# Nanobody mutations at the interface with an anti-sigma factor antagonist

The target is an anti-sigma factor antagonist from Streptomycetaceae.

Target sequence: MDRGTVGSTNRGRLRVGVRTVGHSEVLTPAGELDHHTADLLREPLEEAIAQGRTRLVVDCSELEFCDSTGLNVLLGARLKAEEVGGTVHLVAMQPVVARVFEITGAEAVFTLHDSLDTALCD

Starting nanobody sequence: EVQLVESGGGLVQPGGSLTLSCAASGSISGIDAVAWYRQAPGKKRELVAGIVSDLFTNYADSVKGRFTISRDNAKNSVYLQMNSLRAEDTAVYYCAVIDFRNPDDIHWGQGTLVTVSS

Backbone model:
């Protein structure tokens, strides 16, 4: 990665991988989740829920930053999943993101896992 | 850069009420989170209530149903309504603003003392 980042003044780059593992839909955001990039995660979360997928796993191992808009995407997905009897699991948060969840109290409203393996059990 | 000044602390009887106010010297409408913390003698400072981006409010279990956090972005102010006060609520209360870019660098006010005693 070199000049593509320099050629863009947008610092909120995010990529989101999506795959199905057993009964779980696994979403892997990589980069920064903020107001510029929020839809890149919001849309596939909402699509999975609309398709009836009830166990959503967000693998945060490559998520480098999450602002309050990003946090609201995850909170919104949790609420929508709960309306249909589903769950949202967050996995492997990096220290700076985990700190945001700790100081806001948001960690209390999500199911958190240290690893993808534990999130995919059951 | 933003200065926070708490007020409204004092001595109150158990079962009483107080409203804490926090005035900010600049706009807080773009801040990721605003919160009230408290520190009782001999204890660590703990989160009491917080607001994330005007949408998510959270409360410590010990204050749920008794305390209400609110913010007024036009007045650059944050409030904590405290009802049904108990002796264990005695503490110095701090207003805080939190930038998620630097979450370990919480910006604190000077604190206001609340004493709940019969």
């Amino acid at each position: 990665m070199d000049r593509g980042t320099v050629g863009s003044t947008n610092r909120g780059r995010l990529r989101v991988g999506v795959r199905t593992v057993g009964h779980s839909e696994v979403l892997t955001p990589a980069g920064e989740l903020d107001h510029h990039t929020a839809d890149l995660l919001r849309e596939p979360l909402e699509e999975a829920i609309a398709q009836g997928r009830t166990r959503l796993v967000v693998d945060c191992s490559e998520l480098e930053f999450c602002d309050s808009t990003g946090l609201n995407v995850l909170l919104g997905a949790r609420l929508k999943a709960e309306e249909v009897g589903g769950t949202v699991h967050l996995v492997a948060m990096q220290p700076v993101v985990a700190r945001v969840f700790e100081i806001t109290g948001a960690e209390a409203v999500f199911t958190l896992h240290d690893s993808l393996d534990t999130a995919l059990c059951d | 850069e933003v200065q926070l000044v708490e007020s409204g602390g004092g001595l109150v009887q158990p079962g009483g009420s107080l409203t804490l106010s926090c005035a900010a010297s600049g706009s807080i409408s773009g801040i990721d989170a605003v919160a009230w913390y408290r520190q009782a003698p001999g204890k660590k400072r703990e989160l009491v209530a917080g607001i994330v981006s005007d949408l998510f409010t959270n409360y410590a279990d010990s204050v749920k149903g008794r305390f209400t956090i609110s913010r007024d972005n036009a007045k650059n102010s944050v409030y904590l309504q405290m009802n049904s006060l108990r002796a264990e609520d005695t503490a110095v209360y701090y207003c805080a603003v939190i930038d998620f870019r630097n979450p370990d660098d919480i910006h604190w006010g000077q604190g206001t003392l609340v004493t709940v005693s019969s």

All structures and outcomes described here are computed predictions, and none rests on a binding measurement.

## CDR3 and CDR2 around target Ser68 and Thr104

The first mutant combines F100Q and R101M in the binder's CDR3 (numbered sequentially along the chain) and ranks about level with the starting design. Phe100 lies against target Phe65, Asp67, Ser68, Val100 and Thr104, while Arg101 touches Phe65 and forms a salt bridge with Glu32. Their replacements only graze the target. The binder shifts, however, and its Ala35 and Tyr37 reach target Ile103, which may offset the losses. Neither mutation is kept.

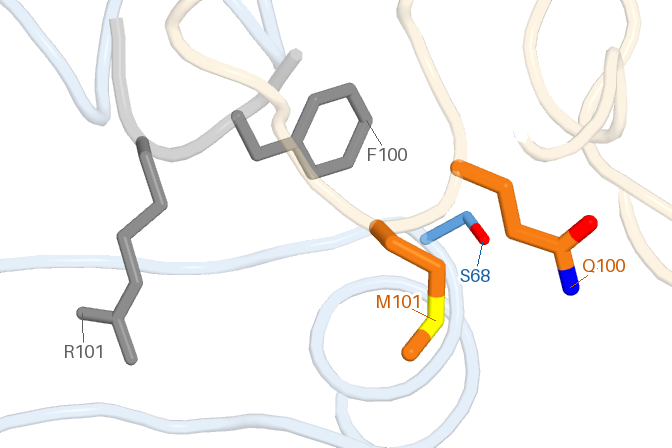
F100Q and R101M near target Ser68, with the old binder laid onto the new pose; old side chains are gray, new ones orange and target residues blue. The close-ups each come from a single predicted structure, whose polar contacts are dashed; the text counts only contacts that most of the models share.

V52I, in CDR2, makes no appreciable difference to the prediction. Isoleucine meets the same target residues as valine, Ser68, Leu71 and Thr104, while binder Phe56 loses touch with target Ala106. The extra methyl group appears to fit without finding a new partner, and Val52 stays.

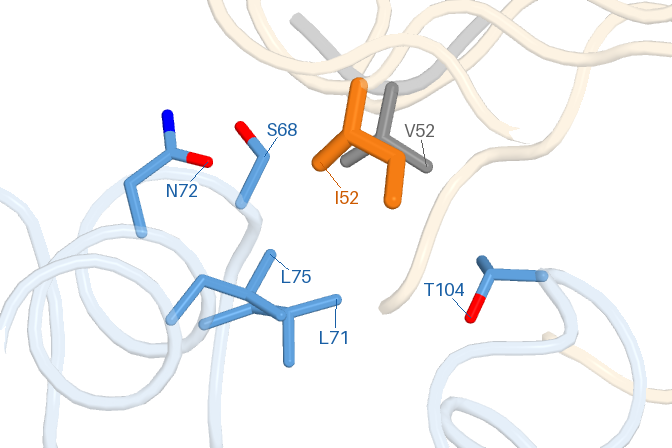
V52I with target Ser68, Leu71, Asn72, Leu75 and Thr104.

With N58R, also in CDR2, the ranking is essentially unchanged. Asparagine rests on target Gly105, whereas the longer arginine only brushes Glu102, Thr104 and Gly105. Binder Val52 also parts from target Leu71. The starting design remains the best so far.

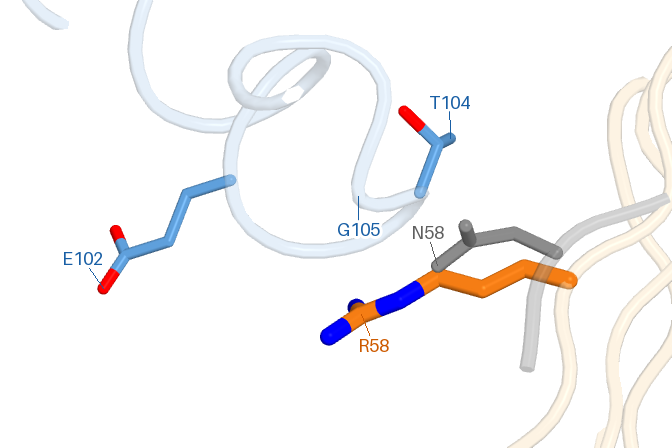
N58R beside target Glu102, Thr104 and Gly105.

## CDR1 and CDR2 at the helix ending in target Thr104

The CDR1 mutant A33F ranks far higher than the starting design. Alanine makes no lasting contact, but the phenyl ring reaches target Ile103 and Thr104. Although binder Ile98 loses its hold on Ile103, the ring probably more than compensates by covering nonpolar surface beyond the reach of a methyl group. A33F is carried forward.

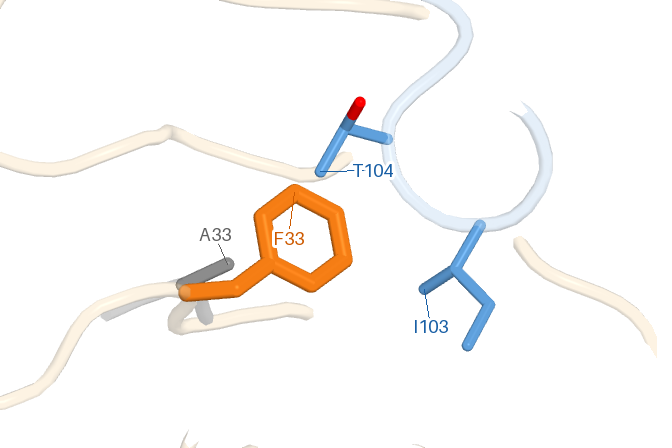
A33F with target Ile103 and Thr104.

When S53Q and N58R are added together in CDR2, the modelled interaction gets stronger. Ser53 only skims target Ser68 and Asn72, whereas the longer glutamine hydrogen-bonds to both and to Thr69. At binder position 58, asparagine's hydrogen bond to the target backbone at Thr104 gives way to arginine's bonds at Glu102 and Ile103. Exposed carbonyls at the end of a helix suit a positively charged donor, but the gain cannot be assigned to either mutation alone. Both join A33F in the best design so far.

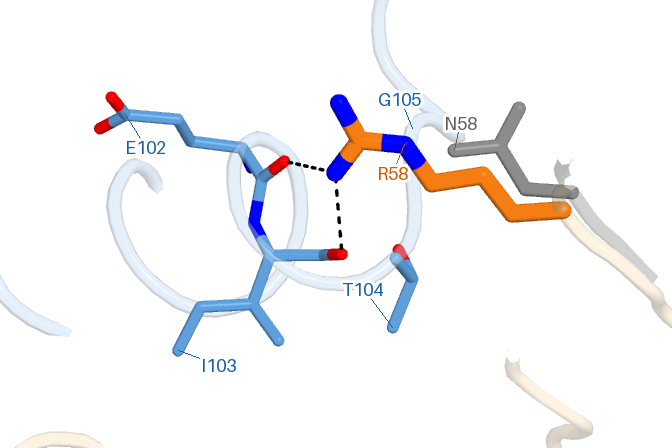
N58R with target Glu102, Ile103, Thr104 and Gly105.

## The surface between target Phe65, Leu71 and Ile103

Pairing Q53S with F100L puts the mutant far behind in the prediction. Serine retains only the hydrogen bond to target Asn72. Leucine still meets target Val100 and Thr104 but does not span across to Phe65, Asp67 and Ser68 as the ring does, and binder Arg101 loses its salt bridge to target Glu32. Both smaller side chains give up contacts, so either could contribute. Neither is kept.

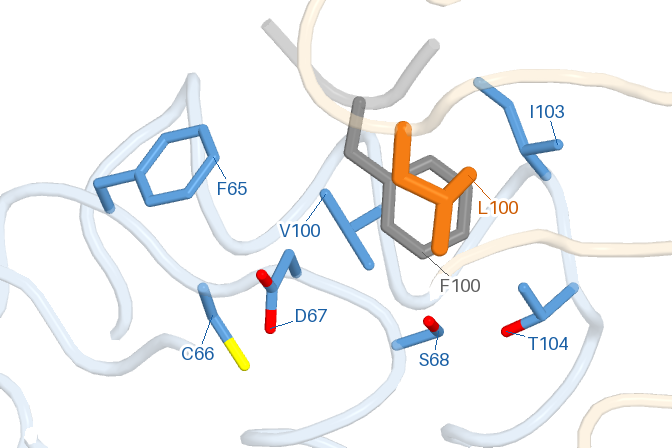
F100L with target Phe65 through Ser68, Val100, Ile103 and Thr104.

A mutant carrying V52T in CDR2 and N102D in CDR3 ranks far lower than the best design so far. Threonine resembles valine in shape, yet it keeps only the contact with target Ser68, losing Leu71 and Thr104. Its hydroxyl may be poorly suited to this partly nonpolar site. Binder Phe33 also comes away from target Ile103. Binder residue 102 has no stable contact in either form, although the added charge could matter. Both mutations are discarded.

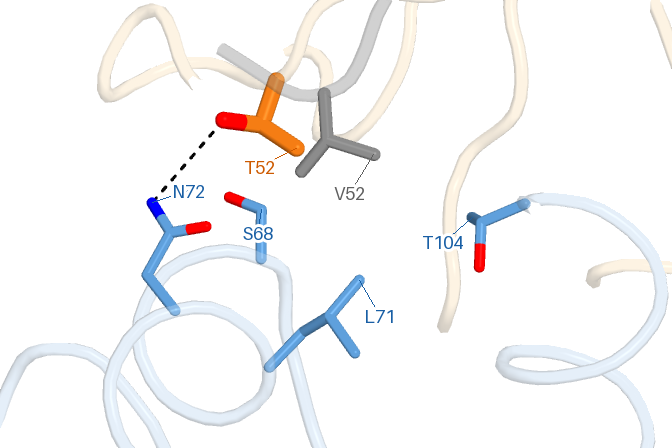
V52T among target Ser68, Leu71, Asn72 and Thr104.

Combining V52T with Q53S weakens the modelled interaction. Thr52 again gives up target Leu71 and Thr104, Ser53 hydrogen-bonds only to target Ser68, and binder Phe33 again leaves target Ile103. New contacts from binder Tyr37, Leu47 and Phe56 apparently do not make up the difference. The repeated pattern suggests that position 52 prefers a nonpolar side chain, though V52T is never tested alone. This pair is also dropped.

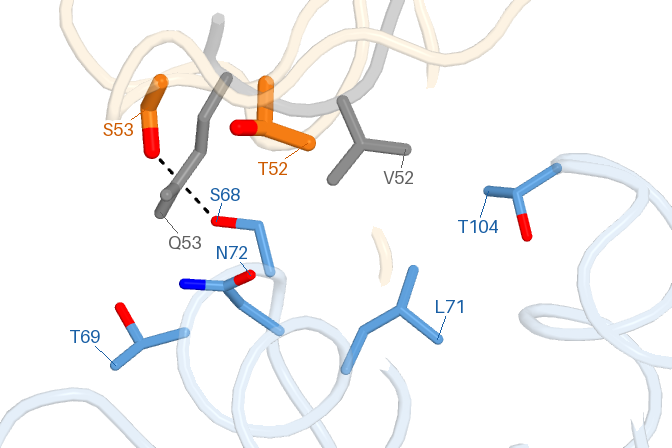
V52T and Q53S with target Ser68, Thr69, Leu71, Asn72 and Thr104.

F33V, alone in CDR1, comes out far behind in the prediction. Where the ring covers target Ile103 and Thr104, valine scarcely reaches Thr104. The effect spreads to CDR2, with Val52 losing target Ser68 and Leu71, and Gln53 losing its hydrogen bond to target Thr69. Since alanine and valine both fare much worse than phenylalanine, nonpolar character seems insufficient here without reach. Phe33 is retained.

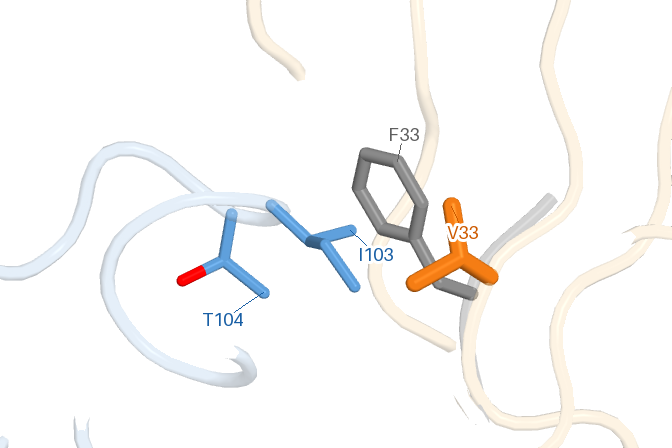
F33V beside target Ile103 and Thr104.

With D32F in CDR1 and F100Q in CDR3, the design ranks far lower. Asp32 hydrogen-bonds to the side chain and backbone of target Ser68, despite the like charge of nearby target Asp67. A phenyl ring cannot make those bonds, and F100Q removes the ring that covers the adjoining surface. The mutant cannot be placed reliably on the target, so its contacts are unknown. F100Q is tolerated in the first mutant, but the different background prevents attributing this loss to D32F alone. Neither is adopted.

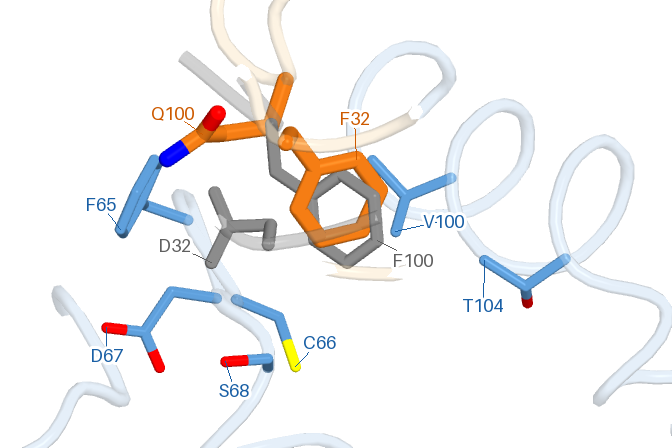
F100Q and D32F with target Phe65 through Ser68, Val100 and Thr104.

## Charged edges and the helix around target Arg99

The modelled interaction gets weaker with R58K and R101E. Lys58 touches target Gly105 but lacks arginine's hydrogen bonds to the backbone of Glu102 and Ile103, even though the charge is the same. Glu101 still lies against target Phe65, but the salt bridges to Glu32 and Asp34 are gone, and those acidic target residues may now repel it. Removing the like-charge pairing of Arg101 with target Arg13 evidently does not compensate. Both binder arginines stay.

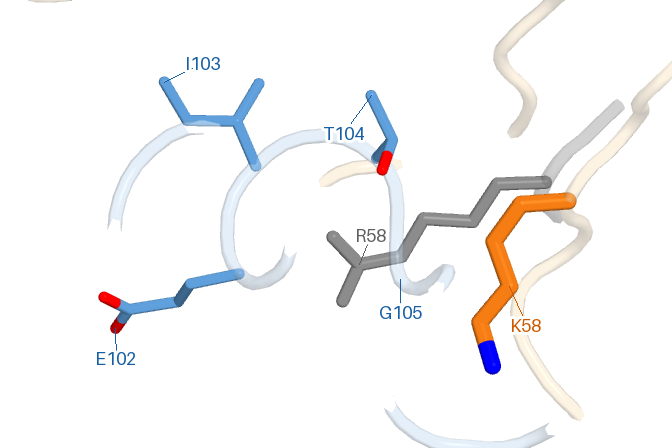
R58K near target Glu102, Ile103, Thr104 and Gly105.

N102Q in CDR3 leaves the ranking about where it is. Neither amide side chain makes sustained contact with the target, which is consistent with a neutral exchange. The mutation is not carried forward.

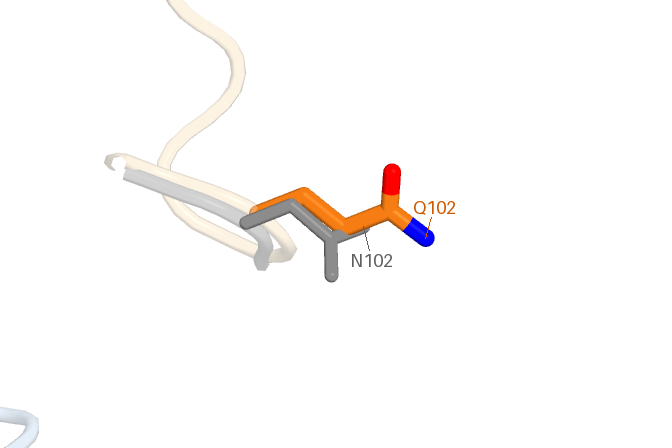
N102Q, with no target residue close enough to be drawn.

The neighbouring mutation P103Y comes out roughly even in the prediction. Proline rests against target Arg99, and tyrosine keeps that contact while extending to target Ile103. Meanwhile binder Asp104 loses its salt bridge to Arg99, so gain and loss may cancel. The binder keeps Pro103.

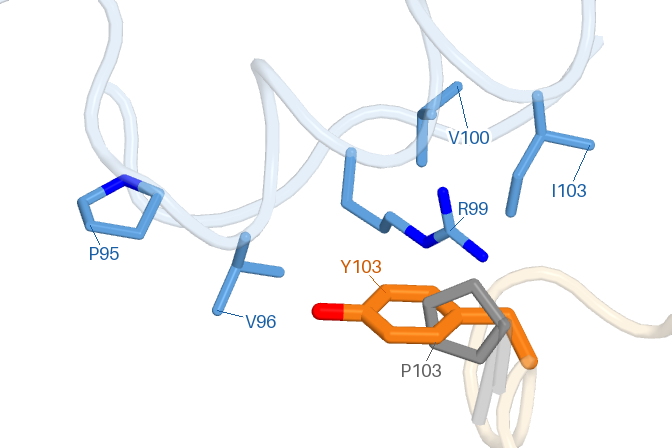
P103Y with target Pro95, Val96, Arg99, Val100 and Ile103.

Together, R58H and R101M rank far lower than the best design so far. The shorter histidine touches target Gly105 without bonding to the backbone of Glu102 or Ile103. Methionine cannot form salt bridges with target Glu32 and Asp34, and it hardly meets Phe65. Losing polar contacts at both sites plausibly explains the drop, although the share of each is unresolved, and R101M is tolerated in the shifted pose of the first mutant. The pair is set aside.

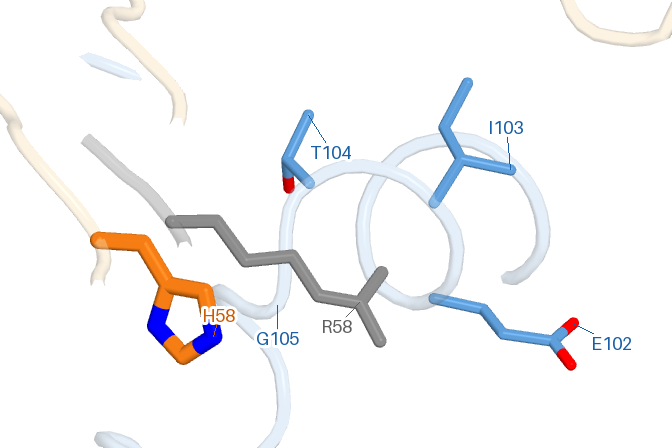
R58H with target Glu102, Ile103, Thr104 and Gly105.

## Around target Asn72 and Ile103

Q53S in CDR2 with I98Y in CDR3 comes out ahead in the prediction. Ile98 is only marginally in contact with target Ile103, whereas the larger tyrosine lies against it. Ser53 keeps just the hydrogen bond to target Asn72, and binder Leu55 gains contact with target Leu75. The added packing may outweigh the losses, which include the bonds from binder Arg58 to the target backbone, but neither mutation is tested separately. This mutant becomes the best design so far.

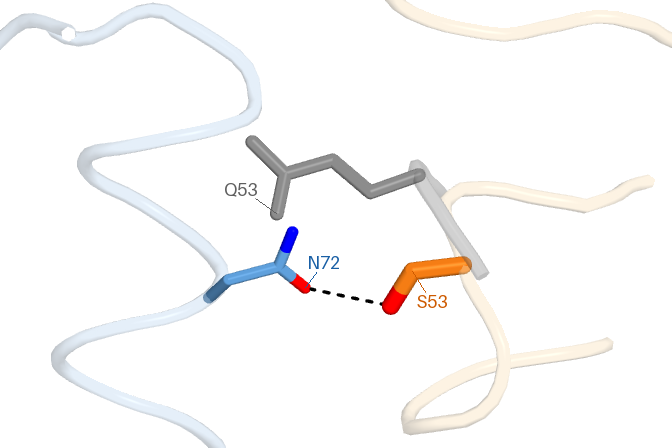
Q53S near target Asn72, with the old binder laid onto the new pose.

On that background, S53T and R58L in CDR2 make the modelled interaction much weaker. Threonine preserves the hydrogen bond to target Asn72. Arg58 by now only brushes target Glu102 through Gly105, and leucine instead settles against Thr104 and Ala106. These local contacts do not explain so large a drop. The accompanying shift of the binder may matter more, as Asp32 loses its bond to the backbone of target Ser68 and Val52 leaves target Thr104. Neither mutation is kept.

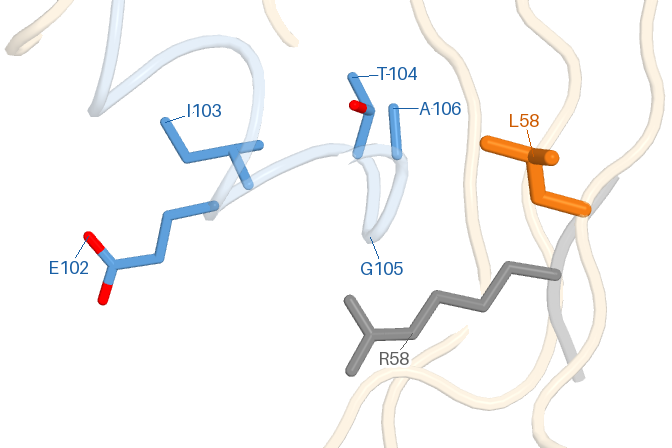
R58L with target Glu102 through Ala106.

## The whole interface

The best design overall carries A33F, N58R and I98Y, with position 53 back at its original serine. It ranks far higher than the starting design, and its interface is predicted with confidence.

Final nanobody sequence: EVQLVESGGGLVQPGGSLTLSCAASGSISGIDFVAWYRQAPGKKRELVAGIVSDLFTRYADSVKGRFTISRDNAKNSVYLQMNSLRAEDTAVYYCAVYDFRNPDDIHWGQGTLVTVSS

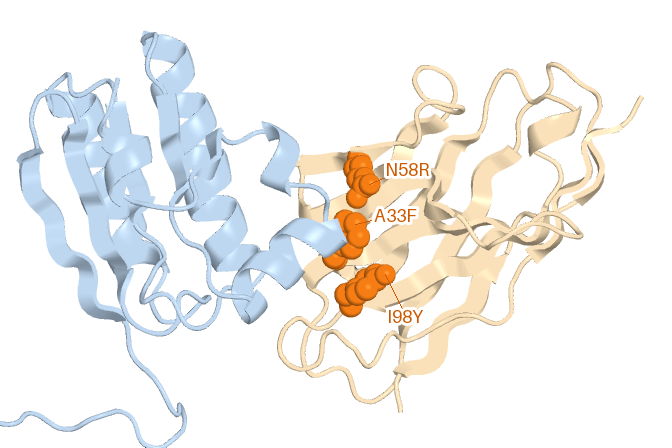
The final complex, with the target pale blue, the binder pale orange and the side chains that differ from the start as orange spheres.

The predictions favor a binder that surrounds target Ile103 and Thr104 with aromatic side chains. The evidence is clearest at binder position 33, where phenylalanine ranks far above alanine and valine. Tyr98 adds to this cover, Phe100 extends it toward target Phe65 and Val100, and Phe56 toward target Leu75 and Val109. Nearby, binder position 52 accepts valine or isoleucine against target Leu71, and Leu55 lies on target Asn72 and Leu75.

Around this core, the favored design places polar partners: Asp32 for target Ser68, Ser53 for target Asn72, Arg101 for target Glu32 and Asp34, and Asp104 for target Arg99. Arg58 brings no gain alone in the starting design, yet every double mutant that later replaces it ranks lower. Glutamine at binder position 102 and tyrosine at 103 offer no predicted advantage.

Above all, the predictions argue against shrinking binder residue 33. With less certainty, because the evidence comes from paired mutations, they also disfavor threonine at 52, phenylalanine at 32, and giving up Arg58, Phe100 or Arg101 once Phe33 is in place.